Scientist: The target is a bacterial PepSY domain-containing protein: MTTNNLAVSRRRPGITCDEALRTARQDAEAVYGDLLPAYRITLVYRQDGWHVDYDLVQPLTAGGGPHYVIDGTTGQIVFKRYEQ

The starting binder is an antibody Fv: VH: DVQLQESGPSLVKPSQTLSLTCSVTGDSIKSYNWSWIRKFPGNRLEYMGFVSRNGYAIYNPSLKSRISITRDTSKNQYYLDLNSVTTEDTATYYCANDKGDYWGQGTLVTVSA VL: DIVLTQSPATLSVTPGNSVSLSCRASQSILKFLHWYQQKSHESPRLLIKYATKLDSGIPSRFSGSGSGTDFTLSINSVETEDFGMYFCQQRLIPIKTFGGGTKLEIK

Computed backbone of the complex, before any changes:
């Protein structure tokens, strides 16, 4: 049973990438607001959901943006971390 | 027009908790992020932290183990609690919206035995 | 941590003359810098947003320039109401630290 349940699930999550981005942005805007245009977004779908990572467009030794894992079925944020 | 007013004690003893209230009028506290800033003798400003529109707080690392910023949306107020104060915490404390365009008048808090 | 270094610490000027105040960041903050004025017995007042954008109601004799690590606040023809403290603030990261300030005083 190892190949068919996980491979099929990963191919098409219930929550689209656009839905995951929208959910993350609503939360990130509440905390980061005007700072968001300075960030780029990396989106990766993994076994635990959509990983949405905001990183500054310019390299820094400190500081970073919010990071999320959004459940691929429910669309809920199941992990988040705000960088300083 | 949005107005902010700090309130709380003007004198706190060392090792106690400094607790301040910012009362907001003219708009809902849910509309902005809200910060606490303090000004030390000698005119140095320190950004202490903020509470966001969704209720999450972010703190200056230099204060992280001692600071709490919370809010009560039903009272349209947000709060500063600073634990284990020393004389080095003597300052004028300001509340402000985090964009920096609305500030309270400031309240001087002296930490003294 | 992003450290903002303001210079000079004190600047003495005769009203009518022009001045420039410096703010240097320890790493690039792009244009995410605000300038504030604080007069005696008053709260800080926002002057300049995002390095160059004059806030509403601020006189046009104030201007800001710079990006990256080096920023300047300029006051053209200083008026008597301009004396006080001036602070820069970085806004690139959520903990929005201030510079040490420049005191503008009458010569």
């Amino acid at each position: 049973m190892t190949t068919n349940n996980l491979a099929v699930s990963r191919r098409r999550p219930g929550i689209t990438c656009d839905e995951a981005l929208r959910t993350a942005r609503q939360d990130a805007e509440a905390v980061y607001g005007d700072l968001l245009p300075a960030y780029r977004i990396t989106l990766v779908y993994r076994q635990d959901g959509w990983h949405v990572d905001y990183d500054l467009v310019q390299p820094l030794t400190a500081g970073g943006g919010p990071h999320y894992v959004i459940d691929g079925t429910t669309g809920q944020i199941v992990f988040k971390r705000y960088e300083q | 027009d949005v107005q902010l007013q700090e309130s709380g004690p003007s004198l706190v003893k060392p090792s106690q908790t400094l607790s301040l209230t910012c009362s907001v009028t003219g708009d809902s506290i849910k509309s902005y992020n809200w910060s606490w800033i303090r000004k030390f003798p000698g005119n140095r400003l320190e950004y202490m932290g903020f509470v966001s529109r969704n209720g999450y707080a972010i703190y200056n690392p230099s204060l992280k183990s001692r600071i709490s910023i919370t809010r009560d949306t039903s009272k349209n107020q947000y709060y500063l609690d600073l634990n284990s104060v020393t004389t080095e915490d003597t300052a004028t404390y300001y509340c402000a919206n985090d964009k920096g365009d609305y500030w309270g008048q400031g309240t001087l808090v002296t930490v003294s035995a | 941590d992003i450290v903002l270094t303001q210079s000079p610490a004190t600047l003495s000027v005769t009203p009518g003359n022009s001045v420039s105040l410096s703010c240097r960041a320890s790493q690039s903050i792009l244009k995410f810098l605000h300038w504030y004025q604080q007069k005696s017995h008053e709260s800080p007042r926002l002057l300049i947003k995002y390095a160059t954008k004059l806030d509403s109601g601020i006189p046009s004799r104030f201007s800001g320039s710079g990006s990256g690590t080096d920023f300047t606040l300029s006051i053209n023809s200083v008026e008597t109401e301009d004396f006080g403290m001036y602070f820069c603030q970085q806004r690139l990261i959520p903990i929005k630290t201030f510079g040490g300030g420049t005191k503008l005083e009458i010569k």

Where do they meet?

Colleague: All structures and binding outcomes here are computed predictions, not laboratory measurements. Numbering runs sequentially along each chain, with H: and L: marking the binder's heavy and light chains and no prefix for the target.

The site includes a helix carrying E29, A30, V31 and Y32. H:N33 hydrogen-bonds to the backbone of V31, and H:R53 to that of E29. H:R53 and H:N54 rest against A30, H:S52 against V31, and L:P94 against Y32. Beyond this helix, H:Y56 meets the strand residue Y82, L:F32 meets A38, and L:S28 hydrogen-bonds to Q58.

Scientist: The first round pairs H:Y56N with L:I93L. The tyrosine in CDR-H2 lies against Y82, and the isoleucine in CDR-L3 grazes L35. Is this predicted to be a better or a worse binder?

Colleague: Neither; it stays comparable, and the start remains the working design. H:N56 hydrogen-bonds to K80 and Y82, and L:L93 reaches Q84. Both hydrogen bonds to the helix backbone disappear, which may cancel those gains.

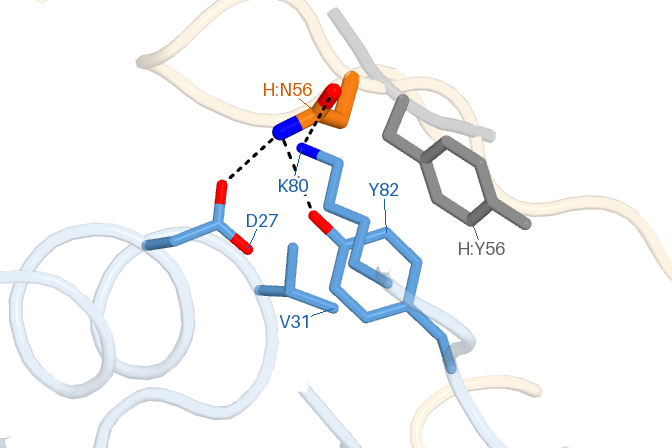
H:Y56N beside D27, V31, K80 and Y82, with the old side chain gray, the new one orange and target residues blue. Throughout, dashed lines are the polar contacts of just the one model drawn; some don't hold up in repeat predictions, and the text doesn't count them.

Scientist: What is the predicted outcome of H:S52W with L:Q27F? The CDR-H2 serine sits against V31, and the CDR-L1 glutamine brushes L60 and T61.

Colleague: A large reduction, so both are dropped. No reliable pose emerges. Tryptophan may be too big so near the helix, though either change could be responsible.

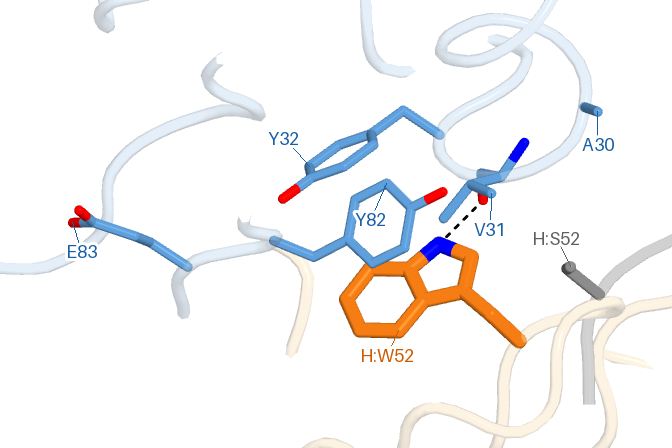
H:S52W with target residues A30, V31, Y32 and Y82.

Scientist: H:R53G removes the arginine contacting E29 and A30, and L:P94T replaces the proline against Y32. Predicted gain, loss, or wash?

Colleague: A large loss, with no dependable pose, and neither stays. Glycine could loosen CDR-H2, and giving up proline could loosen CDR-L3.

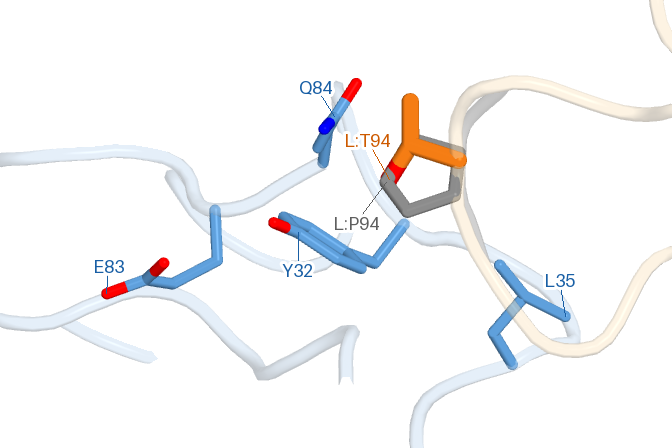
L:P94T laid onto the earlier design's pose, near Y32, L35, E83 and Q84.

Scientist: L:Y50F and L:I93V trim a CDR-L2 tyrosine that skims D34 and the isoleucine that skims L35. Is that expected to enhance or reduce affinity?

Colleague: It is expected to do neither, and the working design stands. Both contacts stay faint, with L:V93 also brushing G63, while H:R53 leaves A30. The lost hydroxyl and methyl groups probably contribute little here.

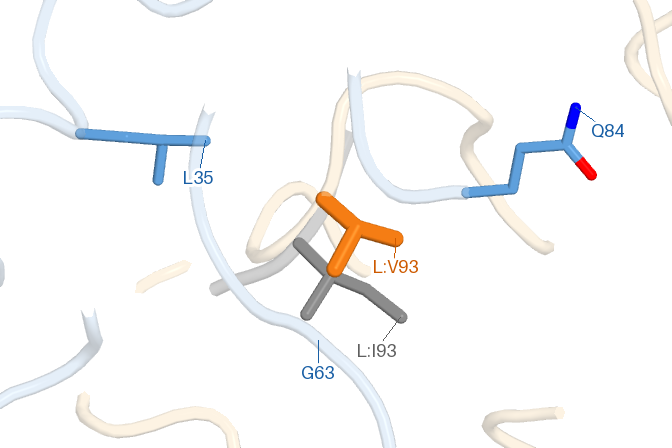
L:I93V with target residues L35, G63 and Q84.

Scientist: Does H:Y56R alone, replacing the ring against Y82, make a better or a worse predicted binder?

Colleague: A worse binder, so it is set aside. Its pose is uncertain, but arginine would bring positive charge near K80, making repulsion a plausible cause.

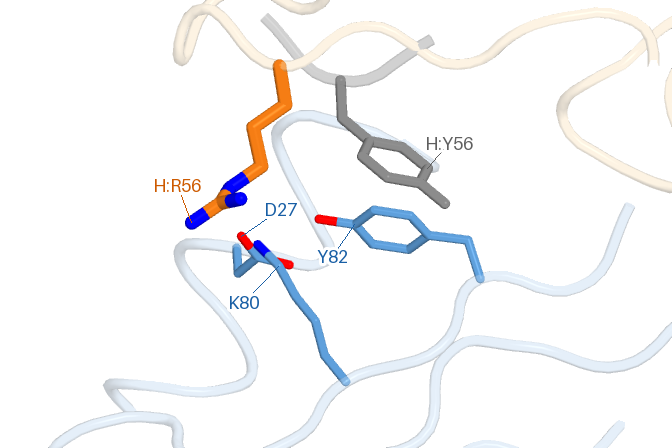
H:Y56R near D27, K80 and Y82.

Scientist: What is the modelled outcome of H:S52F, at the V31 contact, together with L:Y50F, at the faint D34 contact?

Colleague: A large reduction, and neither is kept. The binder has no trustworthy placement. Since L:Y50F is tolerated in its earlier pairing, suspicion falls on another bulky ring replacing H:S52.

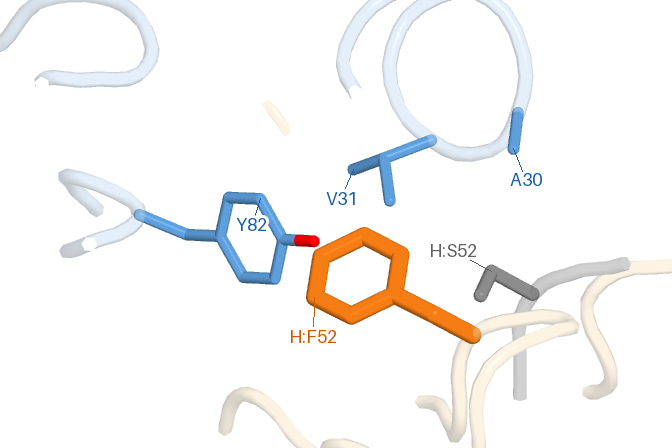
H:S52F beside A30, V31 and Y82.

Scientist: L:F32Y adds a hydroxyl to the CDR-L1 ring against A38, and L:P94L replaces the proline against the target's Y32. Gain, loss, or wash in the prediction?

Colleague: A gain, and both enter the working design. L:Y32 covers L35 and A38, while L:L94 spans V31 and Y32. H:Y56 gains a hydrogen bond to K80 as H:R53 loses its bond to E29. Broader hydrophobic contact probably helps, though neither change can take sole credit.

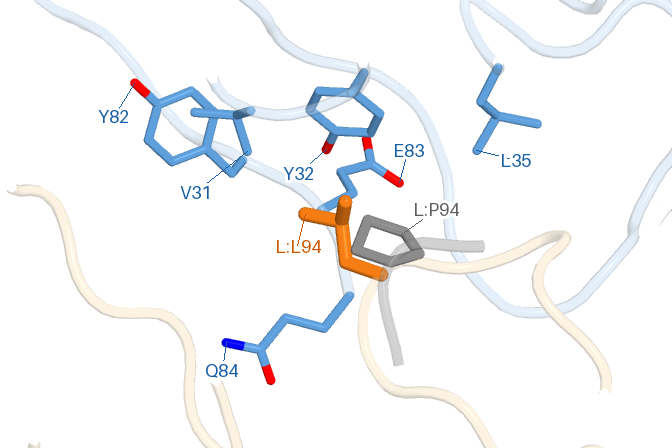
L:P94L among target residues V31, Y32, L35 and Q84.

Scientist: H:N33, in CDR-H1, now hydrogen-bonds to the A30 backbone. Is H:N33S expected to be affinity-enhancing or affinity-reducing?

Colleague: It is expected to be neither, so asparagine stays. The shorter serine only grazes A30, but H:R53 regains its bond to E29, perhaps compensating.

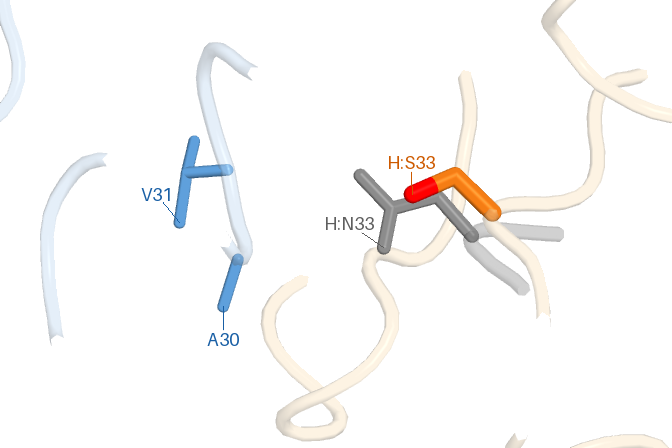
H:N33S next to A30 and V31.

Scientist: H:S52E changes the serine against V31, and L:I95L changes a CDR-L3 residue just touching Q84. Is the modelled binder better or worse?

Colleague: Worse, and both are discarded. H:E52 lies against A30 and V31, while L:L95 has no lasting contact. Despite some new contacts elsewhere, H:R53 and H:N54 come off A30, and H:Y56 loses its K80 bond. Glutamate seems to displace its loop neighbours.

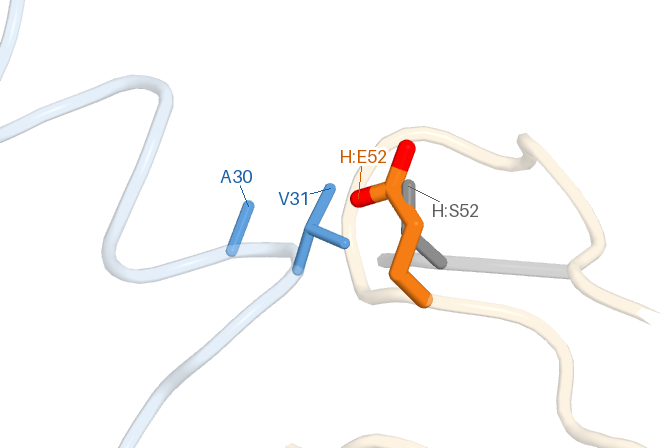
H:S52E with target residues A30 and V31.

Scientist: What is the predicted result of H:R53W with L:Y32I? The arginine rests on A30, and the tyrosine on L35 and A38.

Colleague: A large reduction, so the working design holds. Without a reliable pose the cause is unclear. Tryptophan might crowd the helix, or isoleucine might fail to cover what the ring covers.

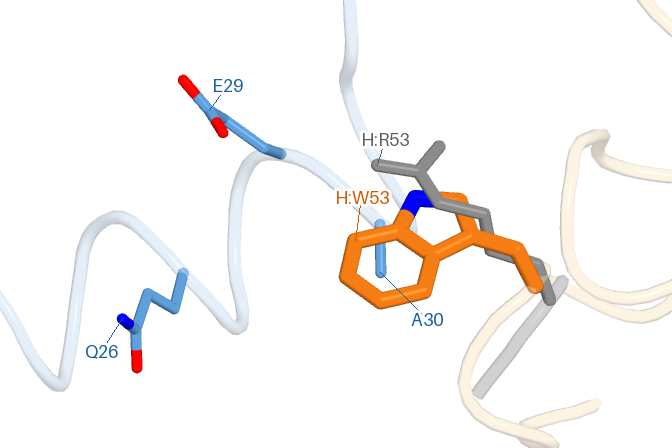
H:R53W near Q26, E29 and A30.

Scientist: A quick check on L:L92R, where the CDR-L3 leucine lightly touches L35, Y39 and L56: predicted gain, loss, or wash?

Colleague: A wash, and leucine stays. Arginine also reaches A38 and L60, but every contact is glancing, which may explain why the added charge matters little.

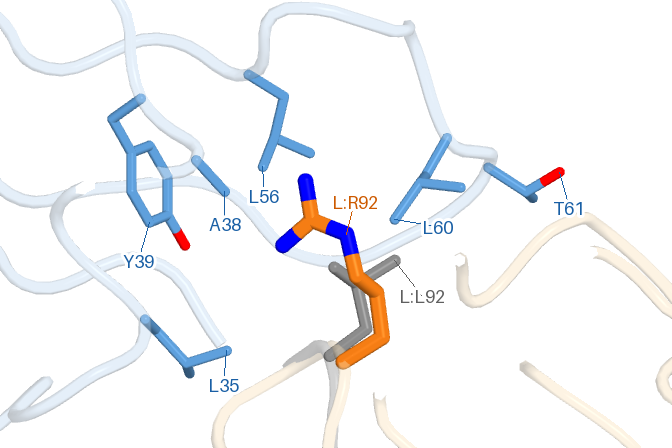
L:L92R among L35, A38, Y39, L56 and L60.

Scientist: H:N54G removes a side chain against A30, and L:L94N replaces the leucine on V31 and Y32. Should we expect enhanced or reduced affinity?

Colleague: It is expected to be greatly reduced, and neither carries forward. No convincing pose forms. Polar asparagine may suit that hydrophobic patch poorly, and glycine may make CDR-H2 too flexible.

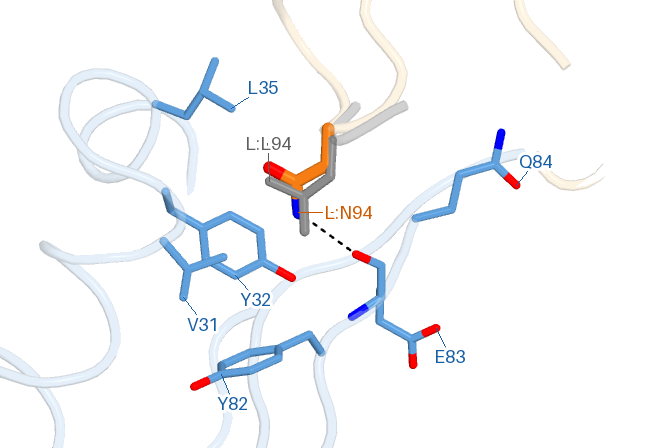
L:L94N beside V31, Y32, L35 and Q84.

Scientist: H:S52A takes the hydroxyl off the serine against V31. Does the prediction give a better or a worse binder?

Colleague: A better binder, and this becomes the working design. Alanine keeps the V31 contact, while H:N54 gains a hydrogen bond to Y82 and H:Y56 loses one to K80. A small nonpolar group likely suits the valine without crowding the loop.

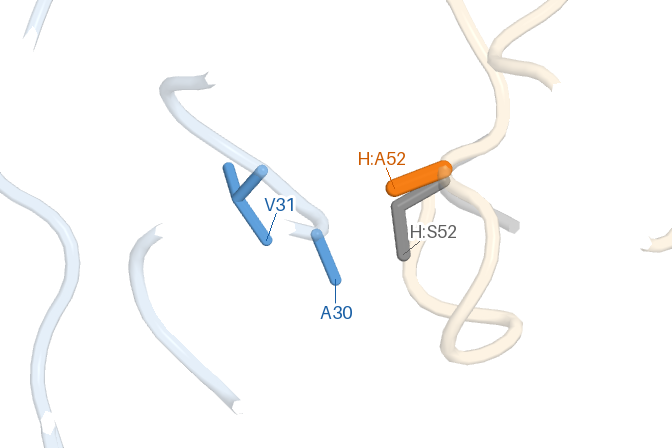
H:S52A alongside A30 and V31.

Scientist: What is the computed outcome of H:N33H with H:R53Q? The asparagine bonds to the A30 backbone, and the arginine leans on that same residue.

Colleague: A large reduction, so both are left behind. Histidine hydrogen-bonds to the A30 and V31 backbones, and H:Q53 makes a backbone-to-backbone bond with A30. However, H:N54 loses a bond to D27, and H:Y56 leaves K80. Those losses may matter, but the contacts do not explain so steep a fall.

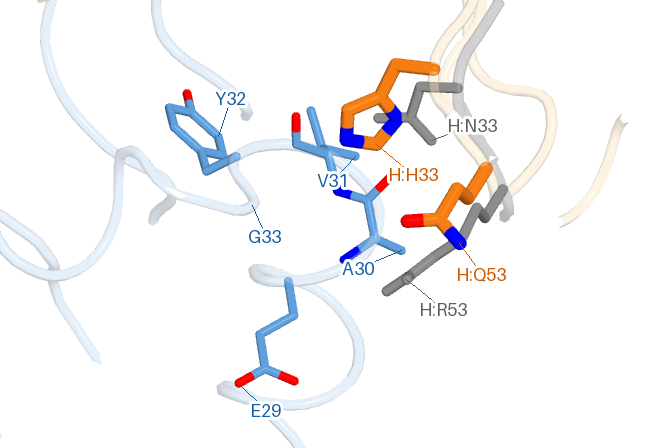
H:N33H and H:R53Q with target residues E29 through G33.

Scientist: H:Y56D replaces the ring lying on K80 and Y82, and L:I93Q replaces an isoleucine now against G63. Predicted gain, loss, or wash?

Colleague: A large gain, and both join the working design. H:D56 forms a salt bridge with K80 and a hydrogen bond to Y82, despite the like charge of D27 nearby. L:Q93 meets A62 and Q84 and bonds to the Q84 backbone. The light chain also settles against L60 and A62, although L:S28 loses its Q58 bond. Charge pairing and a closer light-chain fit may both contribute.

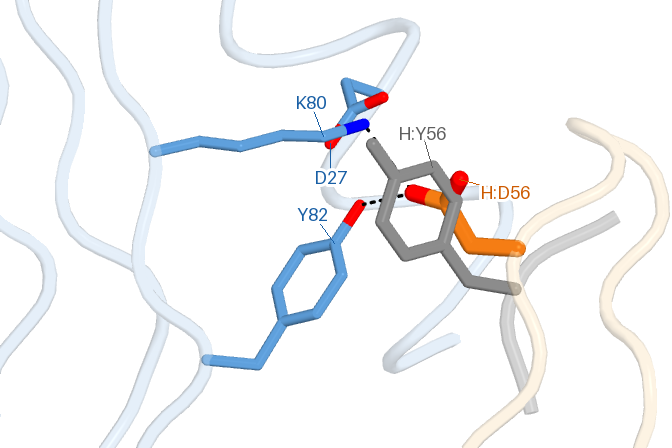
H:Y56D with target residues D27, K80 and Y82.

Scientist: L:L94 now contacts V31, Y32 and Q84, and its backbone bonds to Q84. Is L:L94W expected to enhance or reduce affinity?

Colleague: It is expected to reduce it sharply, so leucine stays. Tryptophan adds Y82 and E83 to those contacts, but L:L92 leaves A62 and G63, and L:Q93 loses its Q84 bond. The large ring appears to gain surface at its neighbours' expense.

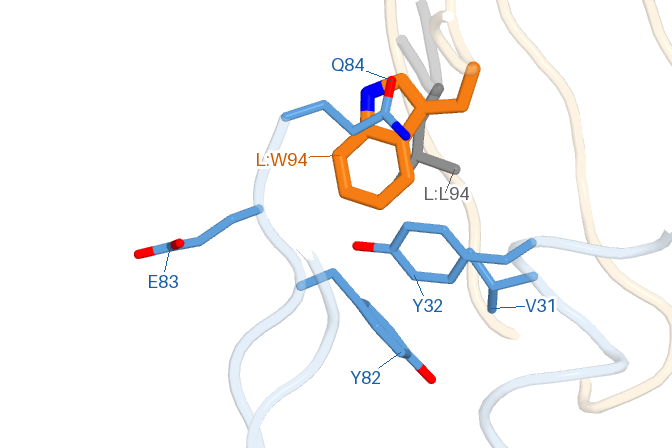
L:L94W among V31, Y32, Y82, E83 and Q84.

Scientist: L:L94Y replaces that same leucine, together with L:S28E at a CDR-L1 serine grazing L60. A better or a worse predicted binder?

Colleague: A worse binder, and neither is adopted. L:E28 rests on L60, and tyrosine reaches E83 and bonds to the Y82 backbone. Yet H:A52 comes off V31, and L:I2 and L:L92 come off A62. Aromatic bulk may again disturb the fit, though the glutamate could share the blame.

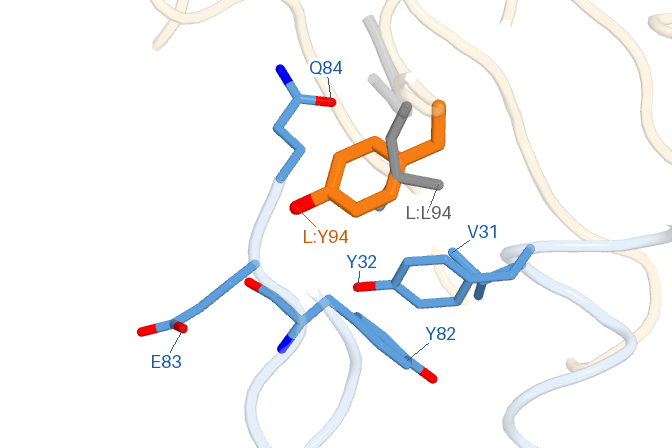
L:L94Y near V31, Y32, Y82, E83 and Q84.

Scientist: H:D56Y restores tyrosine in place of the aspartate bonded to K80 and Y82, while L:D55E changes a CDR-L2 residue with no stable target contact. What is the predicted outcome?

Colleague: A reduction, so both aspartates stay. H:Y56 only rests on Y82, and L:L92 and L:Q93 slip off A62. Since L:E55 also makes no lasting contact, losing the salt bridge and hydrogen bond is the likelier cause.

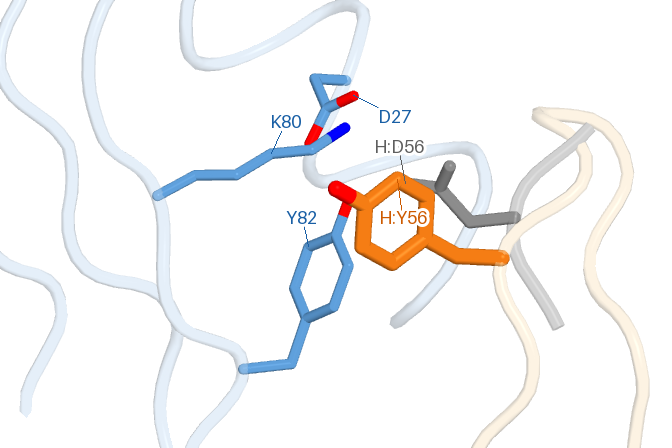
H:D56Y beside D27, K80 and Y82.

Scientist: Which design comes out best overall?

Colleague: The one carrying H:S52A, H:Y56D, L:F32Y, L:I93Q and L:P94L. It is predicted to bind far better than the start, with a confidently modelled interface: VH: DVQLQESGPSLVKPSQTLSLTCSVTGDSIKSYNWSWIRKFPGNRLEYMGFVARNGDAIYNPSLKSRISITRDTSKNQYYLDLNSVTTEDTATYYCANDKGDYWGQGTLVTVSA VL: DIVLTQSPATLSVTPGNSVSLSCRASQSILKYLHWYQQKSHESPRLLIKYATKLDSGIPSRFSGSGSGTDFTLSINSVETEDFGMYFCQQRLQLIKTFGGGTKLEIK

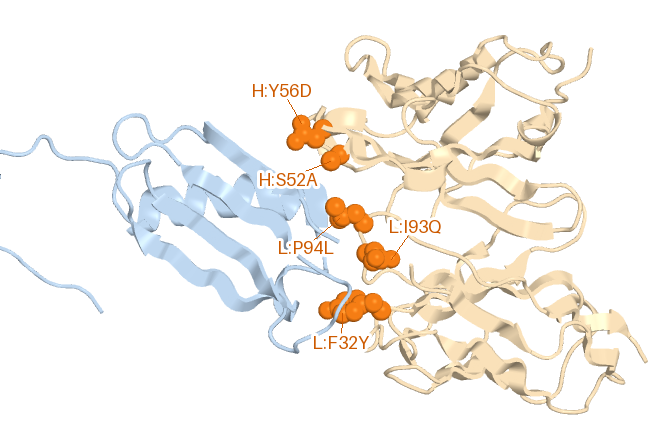
The whole final complex, with the target pale blue, the binder pale orange and side chains that differ from the start as orange spheres.

Scientist: What does this target want from a binder?

Colleague: The predictions favor closely sized nonpolar groups on V31 and Y32: a small alanine at H:52 and a leucine at L:94, supported by H:F50. They favor an acidic side chain at H:56 to engage K80 and Y82. The best design also has H:N33, H:R53 and H:N54 around A30, tyrosine at L:32 over L35 and A38, and glutamine at L:93 bonding to Q84, though the evidence for these comes mostly from paired changes.

They disfavor large or charged residues at H:52, positive charge at H:56, and aromatic bulk at L:94. Small polar residues at L:94 and replacements for H:R53 or H:N54 also fare poorly, though only paired changes test them. Extra contacts at one position tend not to pay when neighbouring residues lose theirs.